# Substitutions in an antibody Fv against a head decoration protein

Target, a head decoration protein from Eubacteriales (possibly one domain of it): MKVEKGKLIKESLNILASEKFTAFTYTVPASKGEMVEGRKIVKAGTILPENDATAKGVLLDDVDVTNGDNLGALIEQGFILKDRLPIAPATEAITALKQITFK

Starting antibody Fv: VH: QVQLQQSGAELARPGASVKLSCKATGYTFTDSLMQWVKQRPGQGMEWIGAILVKNDNTRYTQKFKGKATLTADKSSSTAFMQLRSLASEDSAVYYCARLPVGDPHSDTEYWGQGTTLTVSS VL: QAVVTQESALTTSPGETVTLTCRSSTGAVRRGQLANWVQEKPDHLFTGLIGGTSRRTPGVPARFSGSLIGDKAALTITGAQTEDEAIYFCALLHGISSVFGGGTKLTVL

Backbone model:
């Protein structure tokens, strides 16, 4: 996420090991957000809907949910750098995300 | 198959209100962003607003705040747009367009056939 | 407020490759904006072509492809055909709203 105010511009960490991926539109719940410098943000790399056997994908970019649920891109297929995720993927989530390779 | 069936042509007087409908079939209605677009000859397309059907969150282009109201009826799988205080510039073809949410097998919009609204004295 | 800009018109010939672009006023188009491409033919016939920046809708001919090129989303038609003459709209996701470009009229001569 970029912050354009008088603060330093911060880029989301690149969680992709490769530019080859597919993603789909997903509702990002505000309940998953954390406060970051006055904004409520769901960080890139968050596994949604949960980090468990129900996982459907990995969030591509930070999503601002300060004003409620918002839409984001959820990676369904690709190569992801697991050490760059905000929370390590649970074993059950890795199993559920059959088209994602965590490196 | 995804289908969006819009209500029939409307003829209205200035100052009246009209409620246009968009009935959806062939997908889970709550897994969508339903958008509304205005098209006038020579004017291109104007995005009016959208409703995220799952939680009824709406957003409107500034021009259409106060003019348009978007709602959805989950039991009938129908989206609605009400236009109020009609004037001649509201004469147009109005489209509903659906963007899938949460479906990795389809990411493209489906469009209804359009509803022609004519506002005349 | 974000503005999406497309070429107003492009001309190509059958068999040629043509690329339509989609630029955002807010900066480089990101893949997470999930660019969507829609074709309009006469009598308001709209057909979704590409979603998620690059995912072709089932049933859409393989000559249509979506990508990011530089700072823009792009629709490429490889081997254009006369029936591809149409208006092409792109949309970029911005929160719970789509921002549509003004459309590109493609002529195939």
């Amino acid at each position: 996420m970029k912050v354009e105010k008088g603060k330093l511009i911060k880029e989301s960490l690149n969680i992709l090991a490769s530019e080859k991926f597919t993603a789909f539109t997903y509702t990002v719940p505000a309940s998953k957000g954390e406060m970051v410098e006055g904004r409520k943000i769901v960080k890139a790399g968050t596994i949604l809907p949960e980090n468990d056997a129900t996982a459907k994908g990995v969030l591509l970019d930070d999503v601002d949910v300060t004003n409620g649920d918002n839409l984001g891109a959820l990676i369904e297929q690709g190569f992801i750098l697991k050490d760059r995720l905000p929370i390590a993927p649970a074993t059950e989530a890795i199993t559920a995300l059959k088209q994602i390779t965590f490196k | 198959q995804v289908q969006l069936q819009q209500s029939g042509a409307e003829l209205a007087r200035p100052g009246a209100s009209v409620k246009l409908s968009c009935k959806a079939t062939g997908y889970t209605f709550t897994d969508s962003l339903m958008q509304w677009v205005k098209q006038r000859p020579g004017q291109g397309m104007e995005w009016i607003g959208a409703i995220l059907v799952k939680n009824d969150n709406t957003r409107y282009t500034q021009k259409f705040k106060g003019k348009a109201t978007l709602t959805a009826d989950k039991s009938s799988s129908t989206a609605f747009m009400q236009l109020r205080s009609l004037a001649s510039e509201d004469s147009a073809v109005y489209y509903c367009a659906r963007l899938p949410v949460g479906d990795p097998h389809s990411d493209t919009e489906y469009w209804g056939q359009g509803t022609t609204l004519t506002v005349s004295s | 407020q974000a503005v999406v800009t497309q070429e107003s018109a492009l001309t190509t010939s059958p068999g040629e490759t043509v690329t339509l672009t989609c630029r955002s006023s807010t900066g480089a188009v990101r893949r997470g904006q999930l660019a969507n491409w829609v074709q309009e033919k006469p009598d308001h016939l709209f057909t979704g072509l590409i979603g998620g920046t690059s995912r072709r809708t089932p049933g859409v001919p393989a000559r249509f492809s979506g990508s990011l090129i530089g700072d823009k989303a792009a629709l490429t038609i490889t081997g254009a055909q006369t029936e591809d003459e149409a208006i092409y709209f792109c949309a970029l996701l911005h929160g719970i709203s789509s921002v549509f470009g003004g459309g590109t009229k493609l002529t195939v001569l």

The site spans target strand residues 22–27, Asn70, Leu71, Ala73 and Glu76, plus nearby loops. At the start, heavy Leu52, heavy Val101 and light Leu93 gather around target Leu71, while heavy CDR3 lies along target Phe24–Tyr26. Light Arg30 and Arg55 form salt bridges with target Asp61 and Glu76, respectively.

All structures and binding outcomes here are predicted rather than measured. Numbering is sequential along each chain, and antibody residues are identified as heavy or light. Each variant is built on the running best and compared with it.

(1) Heavy L52Y + light G32R changes a leucine resting on target Leu71 and a glycine grazing target Leu60, Asp61 and Ala73. Predicted affinity decreases, and the starting design remains the running best. The complex cannot be modelled reliably. Arginine may need more room than glycine leaves, but the tyrosine could also be responsible.

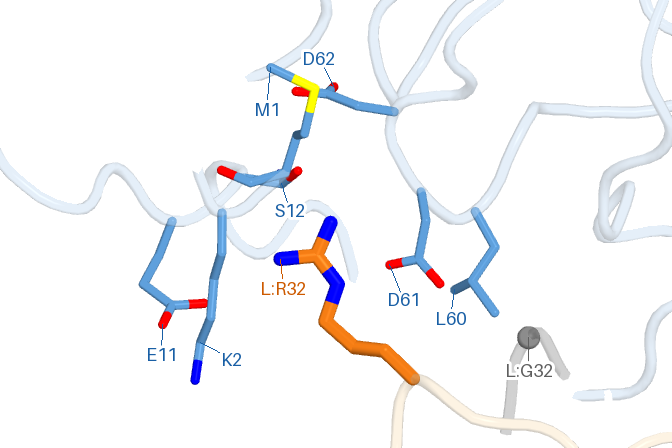
Light G32R is overlaid on the earlier pose near target Leu60, Asp61 and Asp62, with the old side chain gray, the new one orange and target residues blue. In every panel, a dashed line is a polar contact in that particular model; a bond that most other predictions lack is treated as absent in the text.

(2) Heavy L52F + N57Y + P104Y comes with light G95L. The heavy residues originally contact target Leu71, Asp69 (faintly) and Phe24, respectively, and the glycine brushes target Asn70 and Leu71. The variant is dropped as predicted affinity decreases. No dependable binding geometry emerges, so contacts cannot show which of the four enlargements matters.

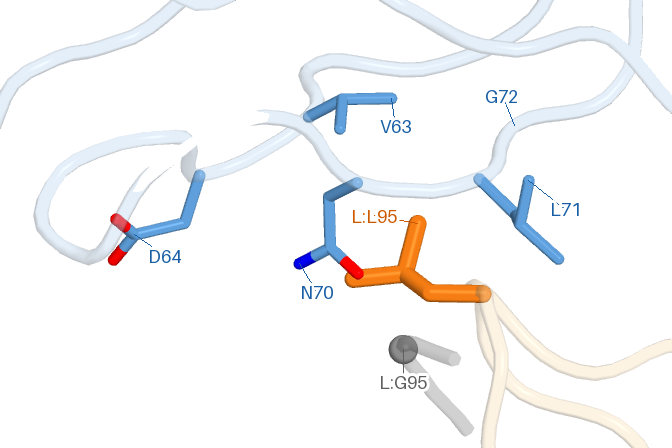
Light G95L is overlaid on the earlier pose beside target Val63, Asn70 and Leu71.

(3) Light L34W enlarges a CDR1 leucine that sits against target Ala73. On its own, this substitution decreases predicted affinity and is not kept. The antibody's placement becomes uncertain, suggesting that a rigid indole ring does not fit the space over this strand.

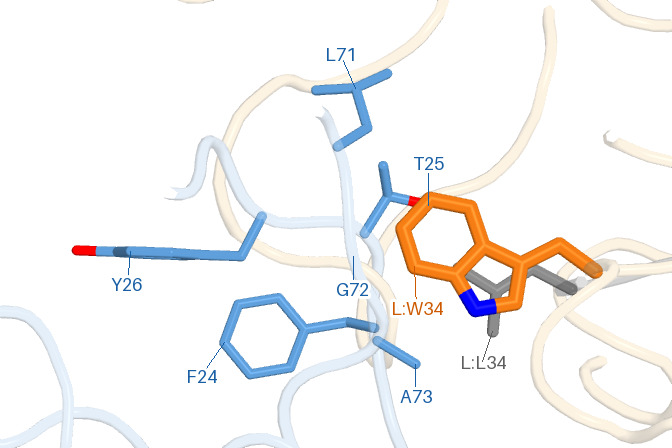
Light L34W is overlaid on the earlier pose near target Thr25, Leu71 and Ala73.

(4) Heavy N55Y + N57D replaces two CDR2 asparagines, both in slight contact with target Asp69. Predicted affinity is essentially unchanged, and the running best stands. Heavy Tyr55 skims target Thr27, while heavy Asp57 stays marginally in reach of target Asp69. Such peripheral contacts probably contribute little.

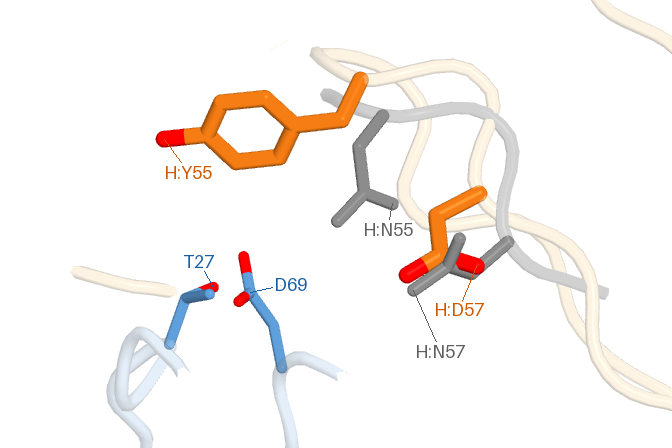
Heavy N55Y + N57D is shown with target Thr27 and Asp69.

(5) Heavy G102N adds a side chain to a CDR3 residue whose backbone hydrogen-bonds to that of target Thr25. Predicted affinity increases, making this the running best. Heavy Asn102 keeps that bond, lies against target Tyr26 and hydrogen-bonds to both the backbone and side chain of target Thr27. Its amide, able to donate and accept hydrogen bonds, appears to extend the pairing along the strand.

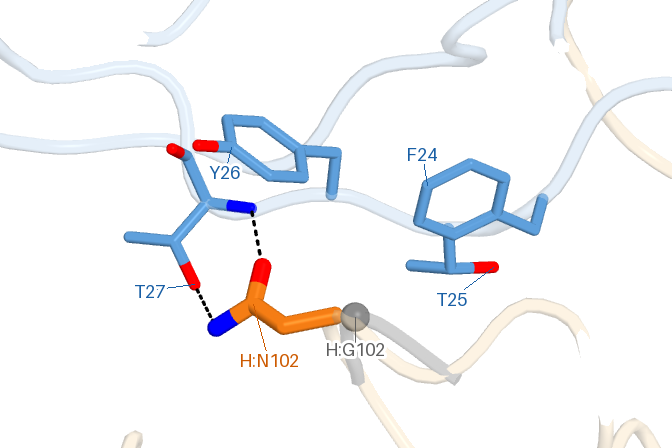
Heavy G102N is shown along target Phe24, Thr25, Tyr26 and Thr27.

(6) Heavy V101S alters the adjacent valine, which nestles against target Thr25 and Leu71. A large decrease in predicted affinity follows, and valine stays. No credible complex is obtained. Serine is smaller and polar, so it probably fails to supply the nonpolar cover that these target residues need.

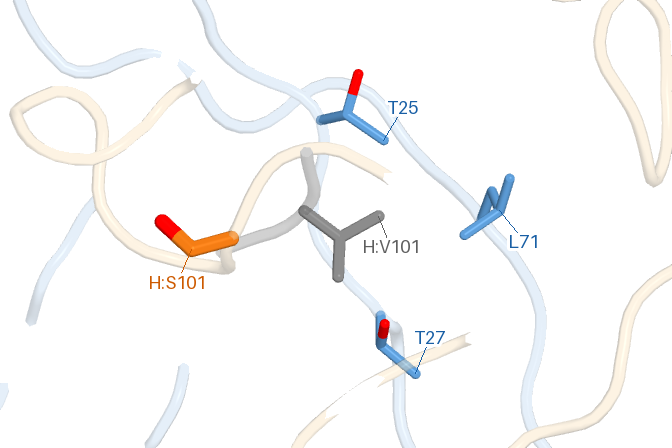
Heavy V101S is shown with target Thr25, Thr27 and Leu71.

(7) Heavy L99N accompanies light T26S + R31K + R55M. Heavy Leu99 grazes target Thr25, and light Thr26 has no stable partner. Light Arg31 contacts target Glu19 and Phe21, while light Arg55 bonds to target Glu76 and the Ala23 backbone. Predicted affinity decreases, and the set is discarded. The antibody binds in a different modelled orientation, where light Lys31 and Met55 lack persistent contacts and the other two new residues make only faint ones. Losing both arginines' salt bridges is a plausible cause, though neither is tested alone.

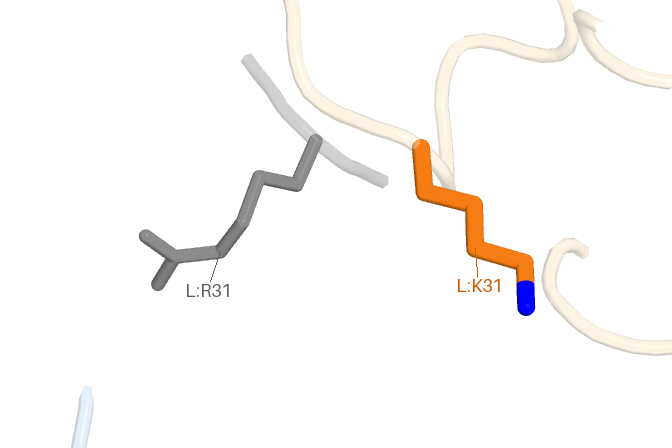
Light R31K is shown with the earlier antibody overlaid on the new pose and no target residue close enough to draw.

(8) Heavy N57H + light L34Y replaces an asparagine now hydrogen-bonded to the target Asp69 backbone and a leucine touching target Thr25 and Ala73. Predicted affinity decreases sharply, so neither is retained. The model finds no trustworthy arrangement. Together with variant 3, this suggests that aromatic rings crowd light position 34, although the histidine may contribute.

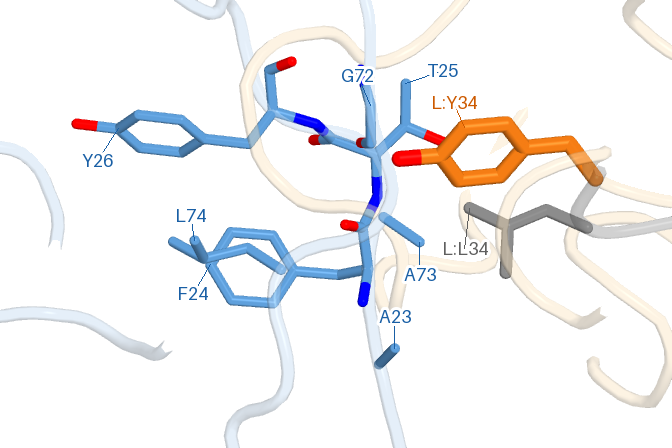
Light L34Y is overlaid on the earlier pose near target Thr25, Tyr26 and Ala73.

(9) Heavy P100Q + light G95Q puts glutamine at two lightly engaged CDR3 positions, the proline near target Thr25 and the glycine near target Asn70 and Leu71. With an increase in predicted affinity, the pair joins the running best. Light Gln95 settles against target Val63 and Asn70 and hydrogen-bonds to the latter, whereas heavy Gln100 has no lasting contact. Heavy Asn55, light Arg31 and light Ile96 each lose an interaction. The amide pairing with target Asn70 is the likelier source of the gain, but removing proline may also help the heavy loop.

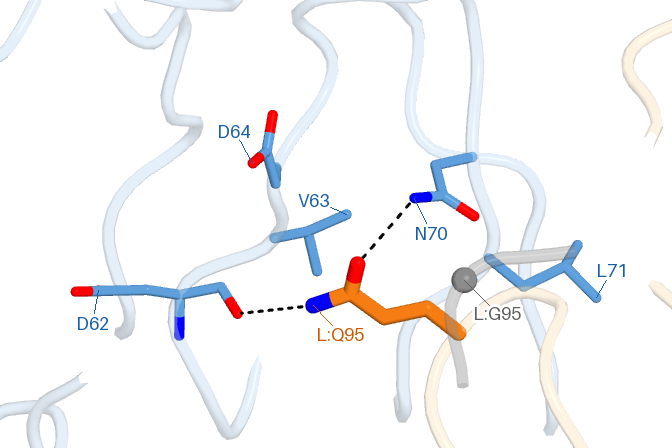
Light G95Q is shown with target Val63, Asp64, Asn70 and Leu71.

(10) Heavy P104D is combined with light G52I + R55P + L93G. The proline rests on target Phe24 and the arginine pairs with target Glu76, while the glycine and leucine just reach target Ala23 and Thr25, respectively. Predicted affinity decreases steeply, leaving the running best in place. No reliable pose remains. Putting a charge against a phenyl ring and removing a salt bridge could both be costly, but the four effects cannot be separated.

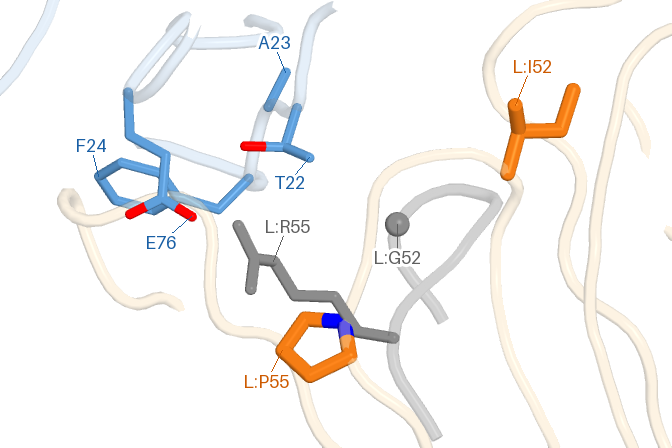
Light R55P + G52I is overlaid on the earlier pose near target Ala23, Phe24 and Glu76.

(11) Light S54L changes a CDR2 serine at the fringe of target Thr22. Predicted affinity holds about level, and serine is kept. The leucine only brushes target Phe21, probably burying too little surface to matter.

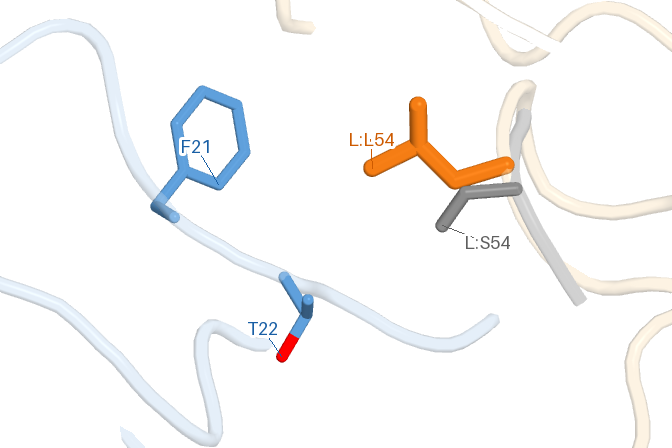
Light S54L is shown beside target Phe21 and Thr22.

(12) Heavy L52F, this time alone, replaces the leucine against target Leu71. There is little change in predicted affinity, and it is not adopted. The ring contacts target Leu71 and Thr27. Heavy Lys54 and Asn55 gain polar contacts with target Asp69, while light Ile96 trades a hydrogen bond to target Asn70 for contact with Leu71. Phenylalanine thus seems tolerated, pointing to the other substitutions in variant 2.

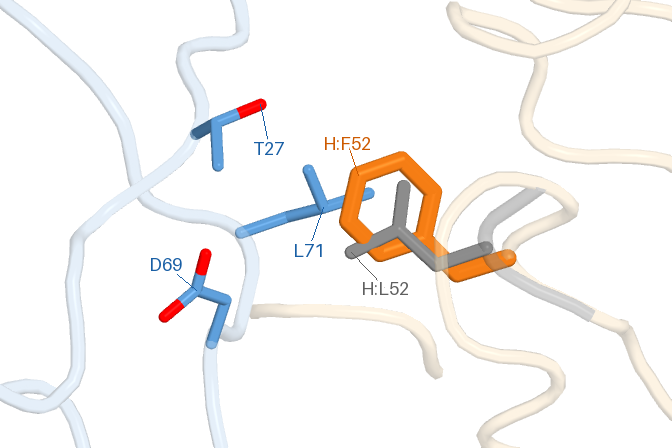
Heavy L52F is shown with target Thr27, Asp69 and Leu71.

(13) Heavy K54S + D103S is paired with light R55Y + H94R. Heavy Lys54 and light His94 have no stable partners, heavy Asp103 skims target Phe24 and Thr25, and light Arg55 bridges to target Glu76. Predicted affinity increases markedly, and all four enter the running best. Light Tyr55 lies on target Ala23 and Phe24 and hydrogen-bonds to Glu76 and the Ala23 backbone. Light Arg94 forms a salt bridge with target Asp61, and the unchanged heavy His105 now engages target Glu76. Neither serine adds contacts. Tyrosine's blend of packing and hydrogen bonding and the new charge pair probably both help, though their shares are unknown.

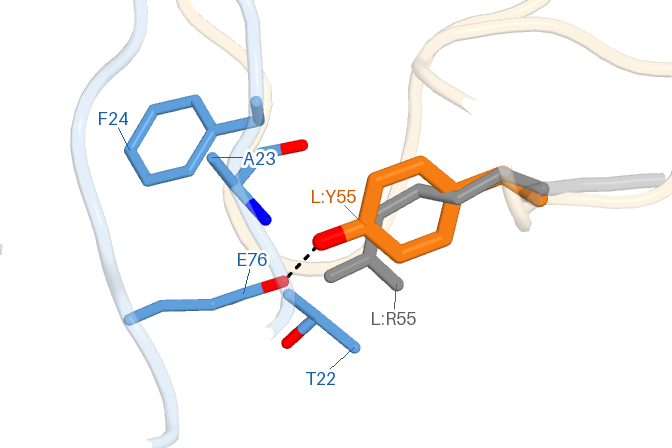
Light R55Y is shown with target Thr22, Ala23, Phe24 and Glu76.

(14) Heavy L99T + light Y55L replaces a leucine now resting on target Thr25 and the tyrosine spanning target Ala23, Phe24 and Glu76. The result is a large decrease in predicted affinity, and both original residues stay. Heavy Thr99 has no consistent contact, light Leu55 merely grazes target Ala23, and light Arg30 loses its salt bridge to target Glu19. Leucine lacks tyrosine's ring and hydroxyl, which may explain much of the loss, but the heavy substitution also removes packing.

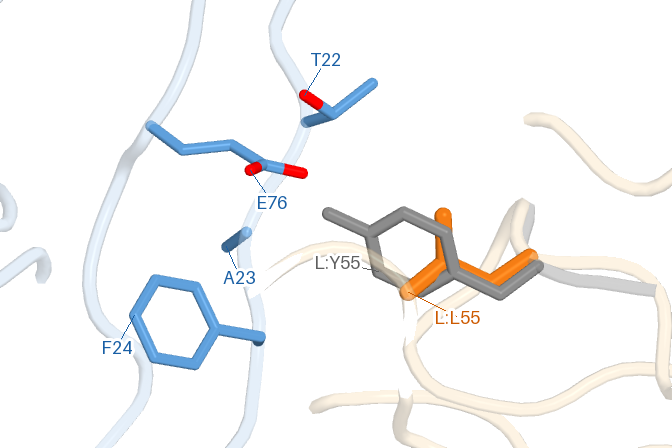
Light Y55L is shown with target Thr22, Ala23, Phe24 and Glu76.

(15) Light T26V + R30Y changes a threonine with no stable partner and an arginine that lies against target Glu19 and Phe21, forming a salt bridge with the former. Predicted affinity stays much the same, as does the running best. Light Val26 remains unengaged, and light Tyr30 preserves the packing without the charge pair, suggesting that this salt bridge is dispensable.

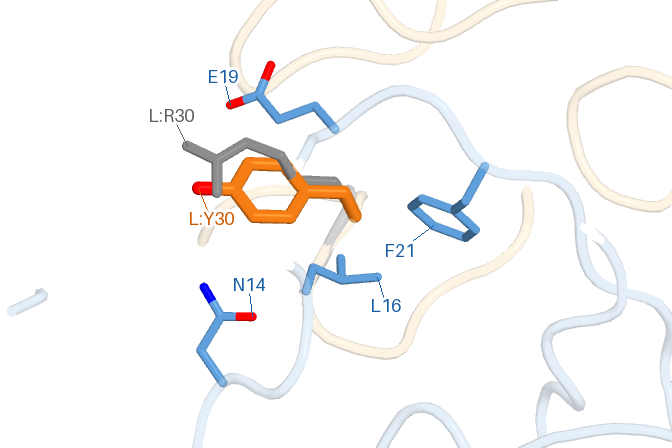
Light R30Y is shown with target Asn14, Leu16, Glu19 and Phe21.

The overall best is variant 13, carrying heavy K54S + P100Q + G102N + D103S and light R55Y + H94R + G95Q. Its interface is confidently modelled, and its predicted affinity is far above that of the start.

Final antibody Fv: VH: QVQLQQSGAELARPGASVKLSCKATGYTFTDSLMQWVKQRPGQGMEWIGAILVSNDNTRYTQKFKGKATLTADKSSSTAFMQLRSLASEDSAVYYCARLQVNSPHSDTEYWGQGTTLTVSS VL: QAVVTQESALTTSPGETVTLTCRSSTGAVRRGQLANWVQEKPDHLFTGLIGGTSYRTPGVPARFSGSLIGDKAALTITGAQTEDEAIYFCALLRQISSVFGGGTKLTVL

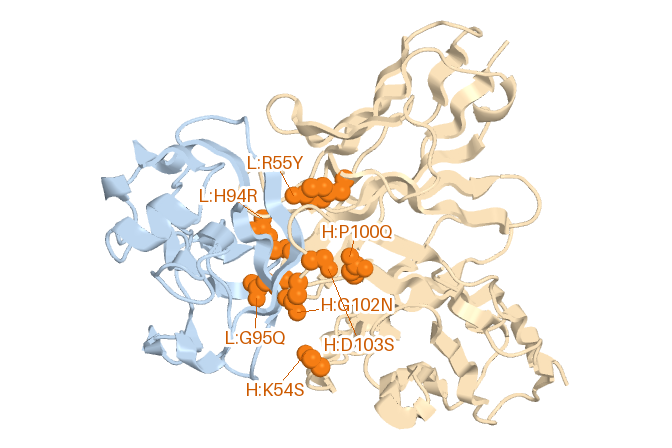
The final complex is shown with the target pale blue, the antibody pale orange and side chains that differ from the start as orange spheres.

The predictions favor a nonpolar core around target Thr25, Leu71 and Ala73, supplied by heavy Val101, heavy Leu99, light Leu34 and leucine or phenylalanine at heavy 52. Around it, they favor side chains that both pack and hydrogen-bond: heavy Asn102 along target Thr25–Thr27, light Gln95 at target Asn70, and light Tyr55 across target Ala23, Phe24 and Glu76. Light Arg94 adds a charge pair with target Asp61. Of these additions, only heavy Asn102 is tested alone.

The predictions disfavor serine at heavy 101 and large aromatic rings at light 34. On the weaker evidence of combined substitutions, they also disfavor shorter polar residues at heavy 99, replacing heavy Pro104 beside target Phe24, and side chains at light 55 that cannot bond to target Glu76.